# Reading a Helical Binder Against a Methyltransferase, One Mutant at a Time

The target is methylated-DNA–[protein]-cysteine S-methyltransferase from Deferribacter.

Target sequence: MSVIRITDFFSAEVSFDKTVEKIIKVKILFGDYDNYETEKLPADIVRYFKKYPFENIDVFSLVETEKINSTFLKIYKNLLDVSYGKTITYGELAEKSGIKNGARVVGNAMAKNNYPLIIPCHRVVAKNGLGGFYYGLDNKQKLLNWERSL

Starting binder sequence: HLQELFRALDAALDELHRAVMAYIMNPEGDREELAEEVEEAAERFLERYQRYMEAAQEQQQGQTPQEQEQYEDAQSLRQDFLIFYNDFLEDLAQ

Backbone model:
């Protein structure tokens, strides 16, 4: 796995499988971390995270989509349309994904997201607050504020 | 009466959602206890869905647009249930 420093308050820990050439998991490390590499990542992946959120990448060519729940995959694809500095509600994303009364389904999809940052679950919020976030709401707010400052 | 049963169905889906979220968010927790809570919430949802569907069939007079919309909403809650529960079962099998 590798740690790619993005800012002084968060980094991406990336687990990559060379045999299938796929990202297996991304973790967000909150705090100030140095770059670290046990295995060499493809240069385009390193660049994507180092320049986050300005670079584009073909997300679904880099993850094992066949291992993702098909409903969640549809939600993730629609979530990619939400640019940095912007947000969408759980209900709006559900409607965009064709899931009637599906805000709870979107919530589960966000909780099951193994690829945070690439699939920007931190950009999904409740109507009257932040909603939830695996890394805690303080960290969600910091990420959102940072993106809005760019 | 149907409206009360629909609210109970929606609340049961909330309970299931919370149980599934607790299971997902606590990988270091008591996995057997967390999974049992999901199963119990799922059983309660199915019971309330059956009650709603039986009551809706008993009221088989001409439906208003609002009554038809609520019936479709109940069916959508069942579809959400299937999504949560099938994903949970796949996770449990691993």
């Amino acid at each position: 796995m590798s740690v790619i420093r993005i800012t002084d308050f968060f980094s991406a820990e990336v687990s990559f499988d060379k045999t299938v050439e796929k990202i297996i998991k991304v973790k967000i490390l909150f705090g100030d971390y140095d770059n670290y590499e046990t295995e060499k990542l493809p240069a385009d992946i390193v660049r994507y995270f180092k320049k986050y959120p300005f670079e584009n990448i073909d997300v679904f060519s880099l993850v094992e989509t066949e291992k993702i729940n098909s409903t969640f995959l549809k939600i993730y694809k629609n979530l990619l349309d939400v640019s940095y500095g912007k947000t969408i509600t759980y209900g709006e994303l559900a409607e965009k994904s064709g899931i009637k009364n599906g805000a709870r389904v979107v919530g589960n999809a966000m909780a099951k997201n193994n690829y945070p940052l690439i699939i920007p679950c931190h950009r999904v919020v409740a109507k009257n607050g932040l909603g939830g976030f695996y890394y805690g709401l303080d960290n969600k707010q910091k990420l959102l504020n940072w993106e809005r400052s760019l | 009466h149907l409206q009360e049963l629909f609210r109970a169905l929606d609340a049961a889906l909330d309970e299931l959602h919370r149980a599934v979220m607790a299971y997902i968010m606590n990988p270091e927790g008591d996995r057997e206890e967390l999974a049992e809570e999901v199963e119990e919430a799922a059983e309660r949802f199915l019971e309330r869905y059956q009650r709603y569907m039986e009551a809706a069939q008993e009221q088989q007079q001409g439906q208003t647009p609002q009554e038809q919309e609520q019936y479709e909403d109940a069916q959508s809650l069942r579809q959400d249930f299937l999504i949560f529960y099938n994903d949970f079962l796949e996770d449990l099998a691993q």

The structures and the binding outcomes below are all computed, the latter estimated from predicted interface scores; none has been measured.

## His17 to Tyr, Asp73 to Ser, Leu77 to Lys

The starting design is the first running best. On its first helix, His17 packs against the target's Arg104, hydrogen bonds to that residue's backbone, and also hydrogen bonds to Asn108. On the third helix, Asp73 forms a salt bridge with the target's Lys100 and a hydrogen bond with Asn101, while Leu77 only grazes Asn101 and Arg104.

Honestly, the triple mutant looks like a large step backward in predicted binding. The model gives no trustworthy placement for the new side chains, so their contacts can't be read. One plausible factor is charge: Ser73 cannot pair with Lys100, and Lys77 adds a positive charge near Arg104. The three substitutions are not separated, and the running best stays as it was.

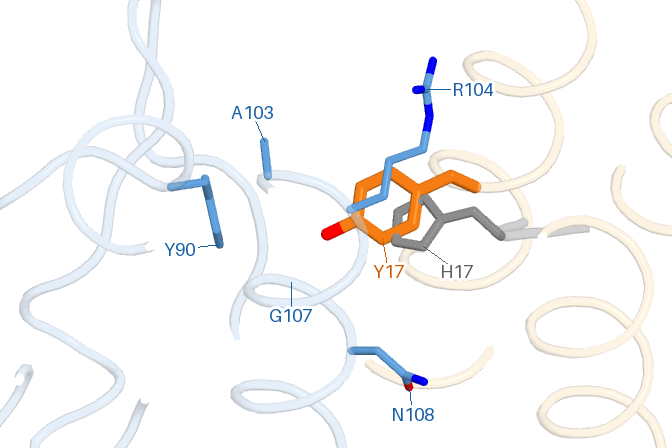
Close-up of His17 to Tyr, with the old side chain in gray, the new one in orange and target residues, including Arg104 and Asn108, in blue. Each close-up shows one of several predicted models, with close polar atoms joined by dashes; the discussion ignores those that don't recur across predictions.

## Pro27 to Trp, Asp73 to Trp, Ser76 to Trp

Pro27 sits in the loop after helix 1 and makes only marginal contact with the target's Tyr134. Asp73 holds Lys100 and Asn101 as before. Ser76, also on helix 3, packs against Lys100 and hydrogen bonds to Asn101.

This trio of tryptophans, applied to this binder, yields a much looser predicted binder of the target. Again the modelled pose is too uncertain to assign new contacts. Large aromatic rings probably suit this polar patch poorly, since two of them replace small side chains that engage Lys100 and Asn101. The substitutions are not carried forward.

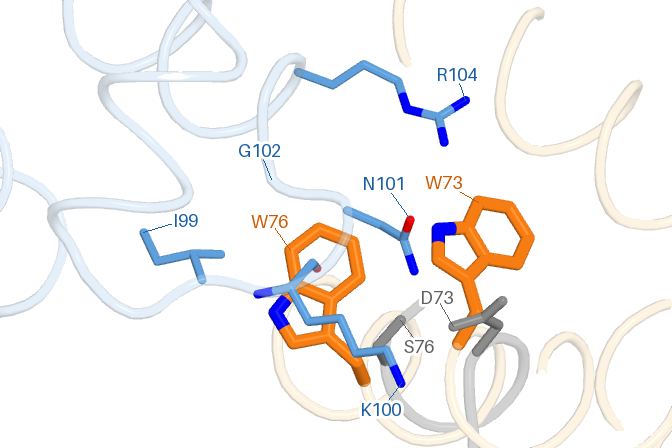
Close-up of Ser76 to Trp and Asp73 to Trp, laid onto the earlier design's pose, with the target's Lys100, Asn101 and Arg104 among the residues drawn.

## Glu36 to Ala

Glu36 lies on helix 2 and has no lasting contact with the target. With Glu36 to Ala, binding is predicted to come out about equal to the running best. Ala36 makes no steady contact either, so removing this charge probably matters little to the interface. The running best keeps Glu36.

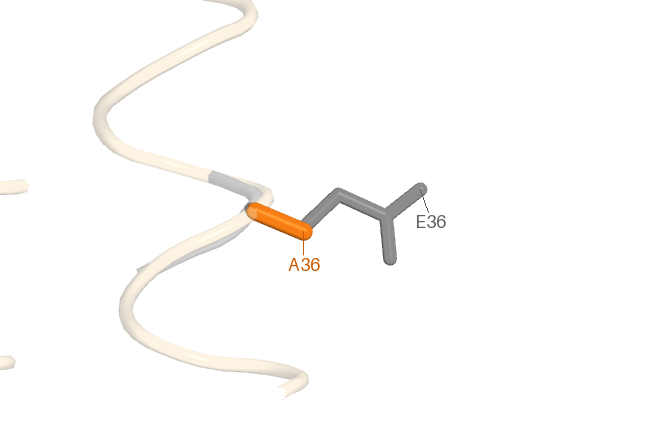
Close-up of Glu36 to Ala, where no target residue is near enough to be drawn.

## Asp80 to Asn

Asp80 is on helix 3, where it packs against the target's Val105 without a recorded polar contact.

Annotation: Asp80 to Asn, probably a much better binder. In the model, Asn80 keeps the packing on Val105, and its side chain adds hydrogen bonds to the backbone of Lys100 and Asn101. A neutral amide seems to suit this stretch of exposed backbone better than a charged carboxylate. Because this is a single substitution, the predicted gain belongs to it alone. Asn80 enters the running best.

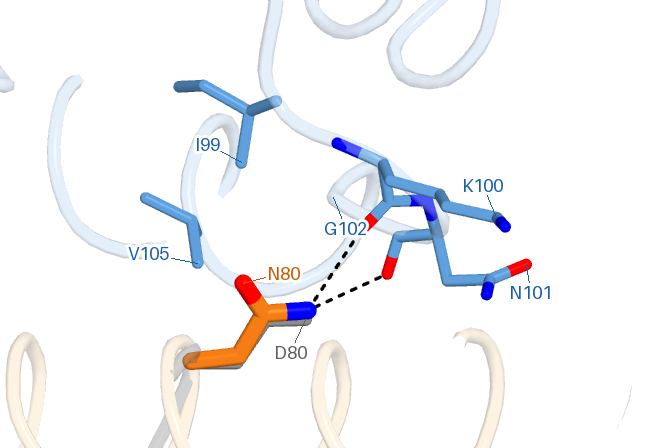
Close-up of Asp80 to Asn, with the target's Lys100, Asn101 and Val105 among the residues drawn.

## Asp73 to Glu, Asn80 to Gln, Phe84 to Tyr

All three positions are on helix 3. Asp73 pairs with the target's Lys100 and hydrogen bonds to Asn101; Asn80 holds the backbone of Lys100 and Asn101; Phe84 packs against Arg104, Val105 and Asn108.

What this trio does to predicted binding is weaken it, by a wide margin. No reliable pose emerges, so the new contacts are unknown. Each substitution keeps the general character of the side chain but enlarges it, which may be more than this close-fitting region accepts. Which one does the damage cannot be told. The running best retains Asp73, Asn80 and Phe84.

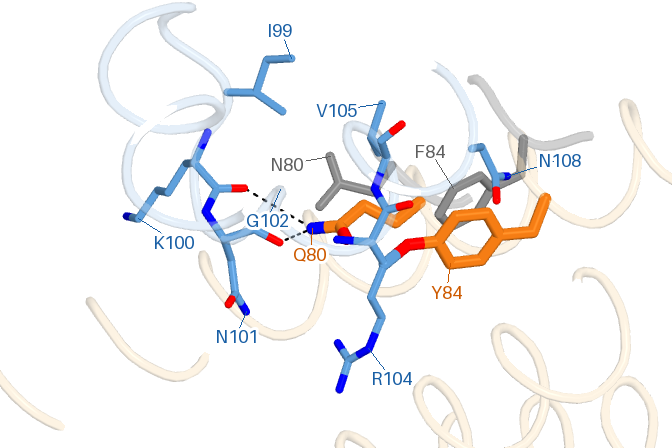
Close-up of Asn80 to Gln and Phe84 to Tyr, with the target's Lys100, Asn101, Val105 and Asn108 among the residues drawn.

## Asp10 to Asn, Ile24 to Val, Met25 to Ala

These positions line helix 1. Asp10 forms a salt bridge with the target's Arg104 and a hydrogen bond through its own backbone. Ile24 packs against Ala111 and Lys112, and Met25 against Tyr134.

Once these three substitutions are in the sequence, affinity will be lower, according to the prediction. Asn10 still hydrogen bonds to Arg104 but has no charge to pair with it. Val24 keeps its neighbors, while Ala25 loses Tyr134. Asp87 gains packing on Lys112, which evidently does not compensate. Lost charge pairing and lost hydrophobic surface are both likely contributors, but their shares are unresolved. The running best does not change.

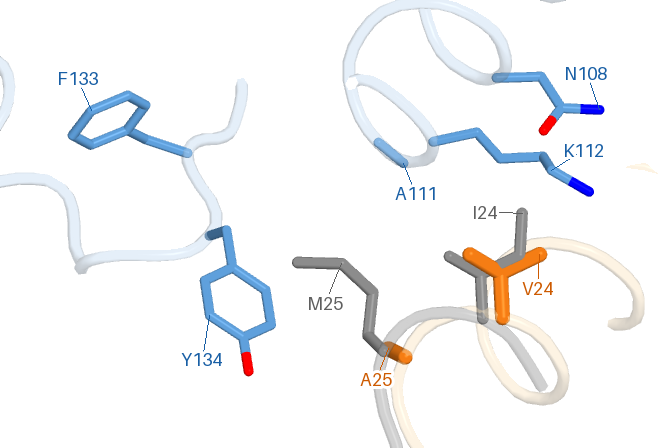
Close-up of Ile24 to Val and Met25 to Ala, with the target's Ala111, Lys112 and Tyr134 among the residues drawn.

## Glu47 to Ala

Glu47 is on helix 2, with no steady partner on the target. Honestly, the Glu47 to Ala mutant looks like a wash in the predictions. Ala47 is equally uninvolved, which probably explains the result. Glu47 stays in the running best.

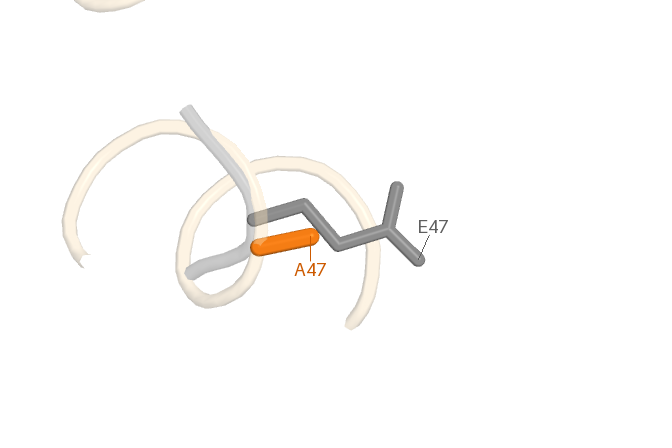
Close-up of Glu47 to Ala, with no target residue close enough to appear.

## Arg48 to Gln

Next along helix 2, Arg48 also lacks a lasting target contact. Arg48 to Gln, applied to this binder, yields a predicted binder equivalent to the running best. Gln48 finds no partner either; losing a positive charge here seems to have little consequence. The running best keeps Arg48.

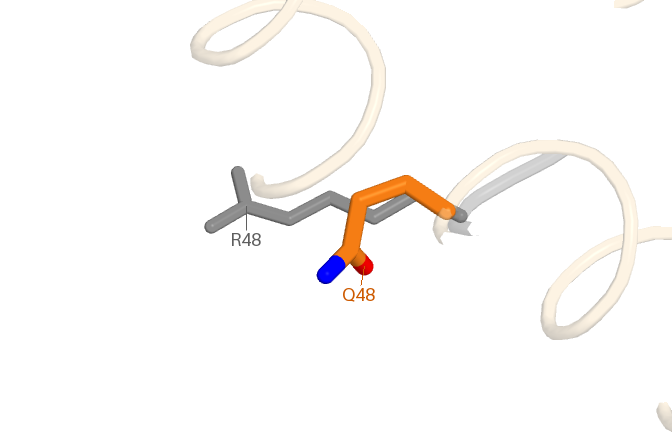
Close-up of Arg48 to Gln, a site with no target residue within drawing distance.

## Leu13 to Phe, Phe84 to Leu, Asn86 to Asp

Leu13, on helix 1, packs against the target's Arg104. Across on helix 3, Phe84 packs against Arg104, Val105 and Asn108, while Asn86 has no steady target contact.

With these three substitutions, binding is predicted to come out stronger than for the running best. Phe13 still packs on Arg104. Leu84 keeps Val105 and Asn108, gives up Arg104 and reaches Phe72. Asp86 remains without a partner. Elsewhere, His17 gains a side-chain hydrogen bond to the backbone of Arg104 and a backbone hydrogen bond to Asn108, and Met25 packs on Ala111. The redistributed hydrophobic packing may help, though the credit cannot be divided. All three substitutions join the running best.

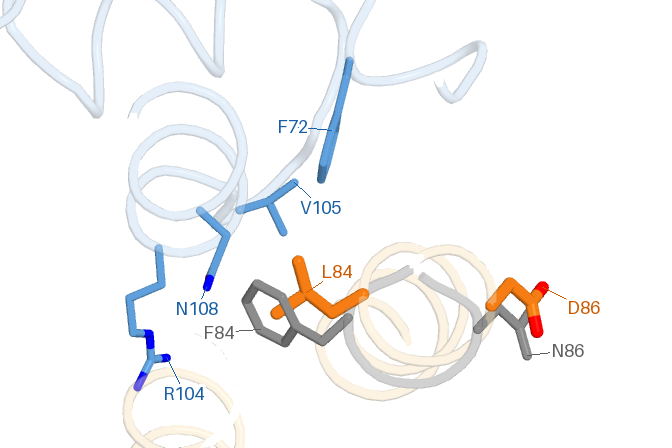
Close-up of Phe84 to Leu and Asn86 to Asp, with the target's Phe72, Arg104, Val105 and Asn108.

## Ile24 to Val, Glu72 to Asp, Asp87 to Gln

Ile24 packs on the target's Ala111 and Lys112 from helix 1. On helix 3, Glu72 forms a salt bridge with Lys100, and Asp87 forms one with Lys112 while packing on Asn69 and Phe72.

Annotation: Ile24 to Val, Glu72 to Asp and Asp87 to Gln, probably a worse binder. Val24 retains its contacts, but the shorter Asp72 hardly reaches Lys100. Gln87 still packs on Phe72 and Lys112, without the salt bridge or the contact with Asn69. The backbone hydrogen bond from His17 to Asn108 also disappears. Weaker pairing with the two lysines is a reasonable explanation, not an isolated one. The running best is unchanged.

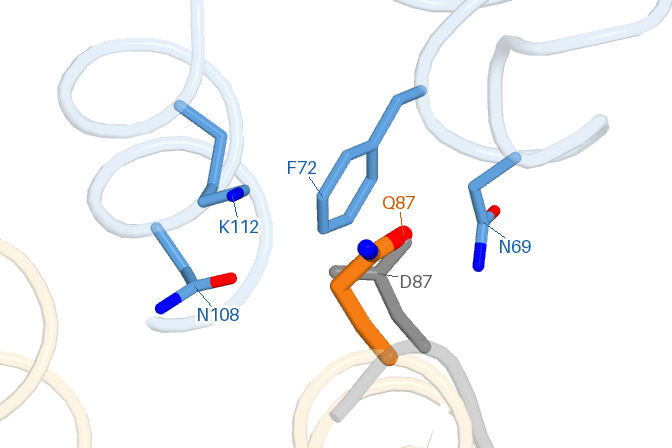
Close-up of Asp87 to Gln, with the target's Asn69, Phe72, Asn108 and Lys112.

## Arg78 to Lys

Arg78 is on helix 3 but has no steady contact with the target. What Arg78 to Lys does to predicted binding is leave it essentially as is. Lys78 keeps the positive charge and likewise finds no partner, consistent with a site outside the working interface. Arg78 remains.

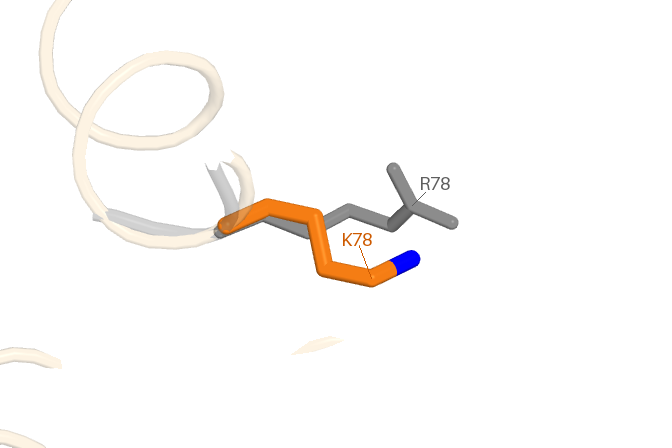
Close-up of Arg78 to Lys, with no target residue near enough to show.

## Leu46 to Gln

Leu46, on helix 2, makes no lasting target contact. Once Leu46 to Gln is in the sequence, affinity will be about unchanged, by the model's estimate. Gln46 is just as detached from the target, so swapping a hydrophobic side chain for a polar one probably has little direct effect there. The running best keeps Leu46.

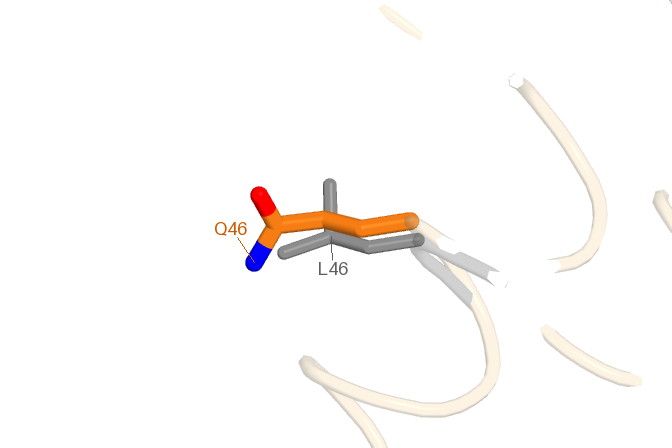
Close-up of Leu46 to Gln, where the target is too distant for any residue to be drawn.

## Phe6 to Tyr

Phe6 is near the start of helix 1, without a steady target partner. Honestly, the Phe6 to Tyr mutant looks like a predicted wash. Tyr6 keeps the aromatic ring and adds a hydroxyl, but gains no lasting contact with it. Phe6 stays.

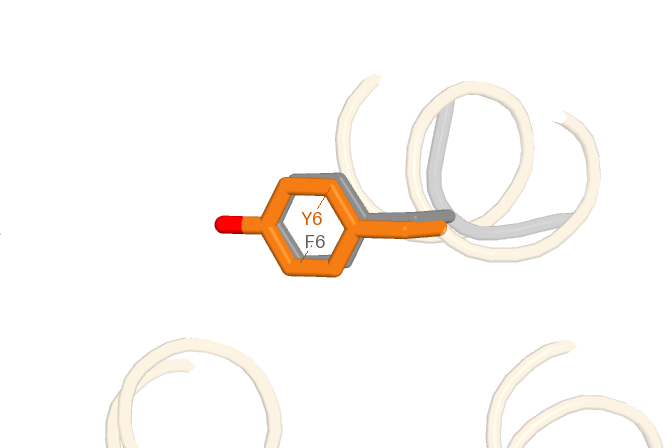
Close-up of Phe6 to Tyr, with no target residue within range.

## Val20 to Ser

Val20, on helix 1, brushes the target's Asn108. Val20 to Ser, applied to this binder, yields a predicted binder about equivalent to the running best. Ser20 has the same slight contact. His17 loses its backbone hydrogen bond to Asn108, yet the prediction barely responds, suggesting that this bond contributes little by itself. Val20 is retained.

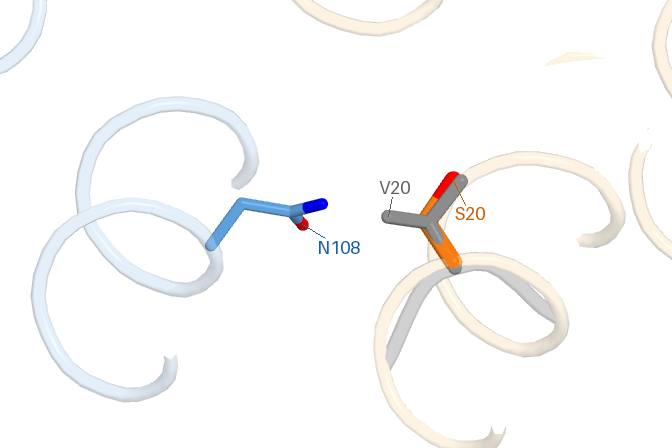
Close-up of Val20 to Ser beside the target's Asn108.

## Asp10 to Val, Met21 to Leu, Asp87 to Glu

Asp10 forms a salt bridge with the target's Arg104. Met21, also on helix 1, packs on Gly107, Asn108 and Ala111. On helix 3, Asp87 packs on Asn69 and Phe72 and pairs with Lys112.

With these substitutions, binding is predicted to come out far weaker than for the running best. Val10 has no steady target contact, and Leu21 keeps only Asn108. Glu87 preserves the salt bridge and adds a hydrogen bond to Asn69. His17 loses its backbone bond to Asn108, and Leu84 loses Phe72. The missing charge at position 10 and reduced packing at 21 are likely culprits, but remain entangled. The running best stands.

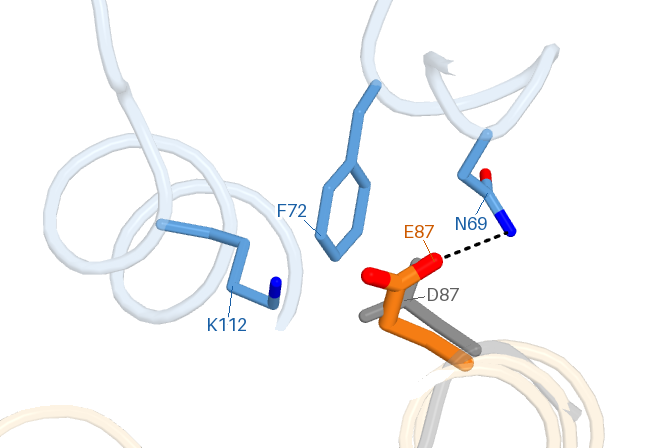
Close-up of Asp87 to Glu, with the target's Asn69, Phe72 and Lys112.

## Gln57 to Arg

Gln57 lies on helix 2, away from any steady target contact. Annotation: Gln57 to Arg, probably a neutral change. Arg57 adds a positive charge but no lasting contact, so it likely has little influence on the interface. Gln57 is kept.

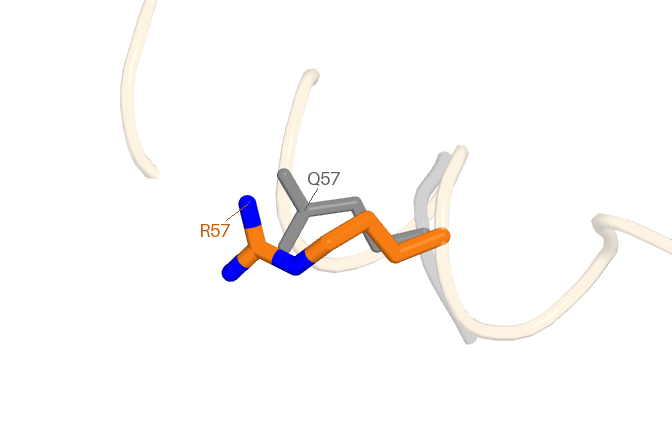
Close-up of Gln57 to Arg, with no target residue close enough to be drawn.

## The Overall Best

The overall best is the starting design with Leu13 to Phe, Asp80 to Asn, Phe84 to Leu and Asn86 to Asp. It is predicted to bind far more strongly than the starting design.

Final binder sequence: HLQELFRALDAAFDELHRAVMAYIMNPEGDREELAEEVEEAAERFLERYQRYMEAAQEQQQGQTPQEQEQYEDAQSLRQNFLILYDDFLEDLAQ

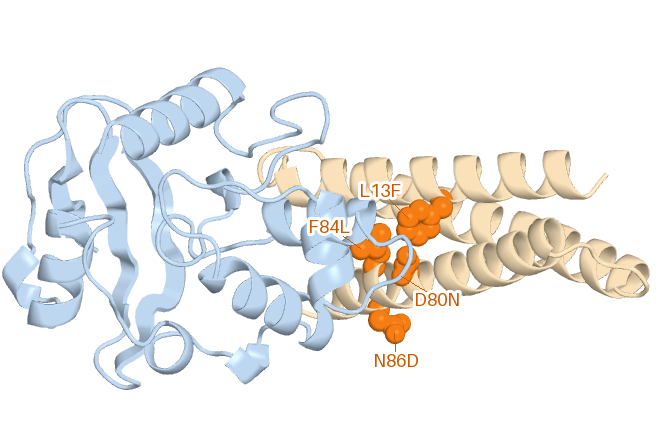
The whole final complex, with the target in pale blue, the binder in pale orange and the side chains that differ from the start as orange spheres.

## What This Target Wants from a Binder

The predictions favor two binder helices, the first and third, that place acids opposite the target's basic residues. Asp10 and Asp14 face Arg104; Glu72 and Asp73 face Lys100; Asp87 and Asp91 face Lys112. Keeping these charges is the cautious choice, though the losses seen at 10, 72, 73 and 87 all came in combinations. Charge alone is not a guarantee either: mutants with Glu73 or Glu87 also fared badly, alongside other changes.

Position 80 gives the clearest lesson. Asn, with its neutral amide, is favored over Asp there, while Gln appeared only in a failing combination. Nearby, a small polar Ser76 suits Lys100 and Asn101, and His17 serves Arg104 and Asn108.

Between the charges, the target wants hydrophobic packing: Met21, Ile24 and Met25 along helix 1, and Ile83 and Leu84 on helix 3. Phe13 and Leu84 are favored as part of a set, not proven individually. Trimming Met25, or crowding the Lys100 and Asn101 patch with tryptophans, is best avoided on present evidence.

The substitutions tried at 6, 36, 46, 47, 48, 57 and 78, all without steady target contact, are predicted to be nearly neutral, as is Ser at the marginal position 20. Such sites offer freedom for other design goals, but little leverage on binding.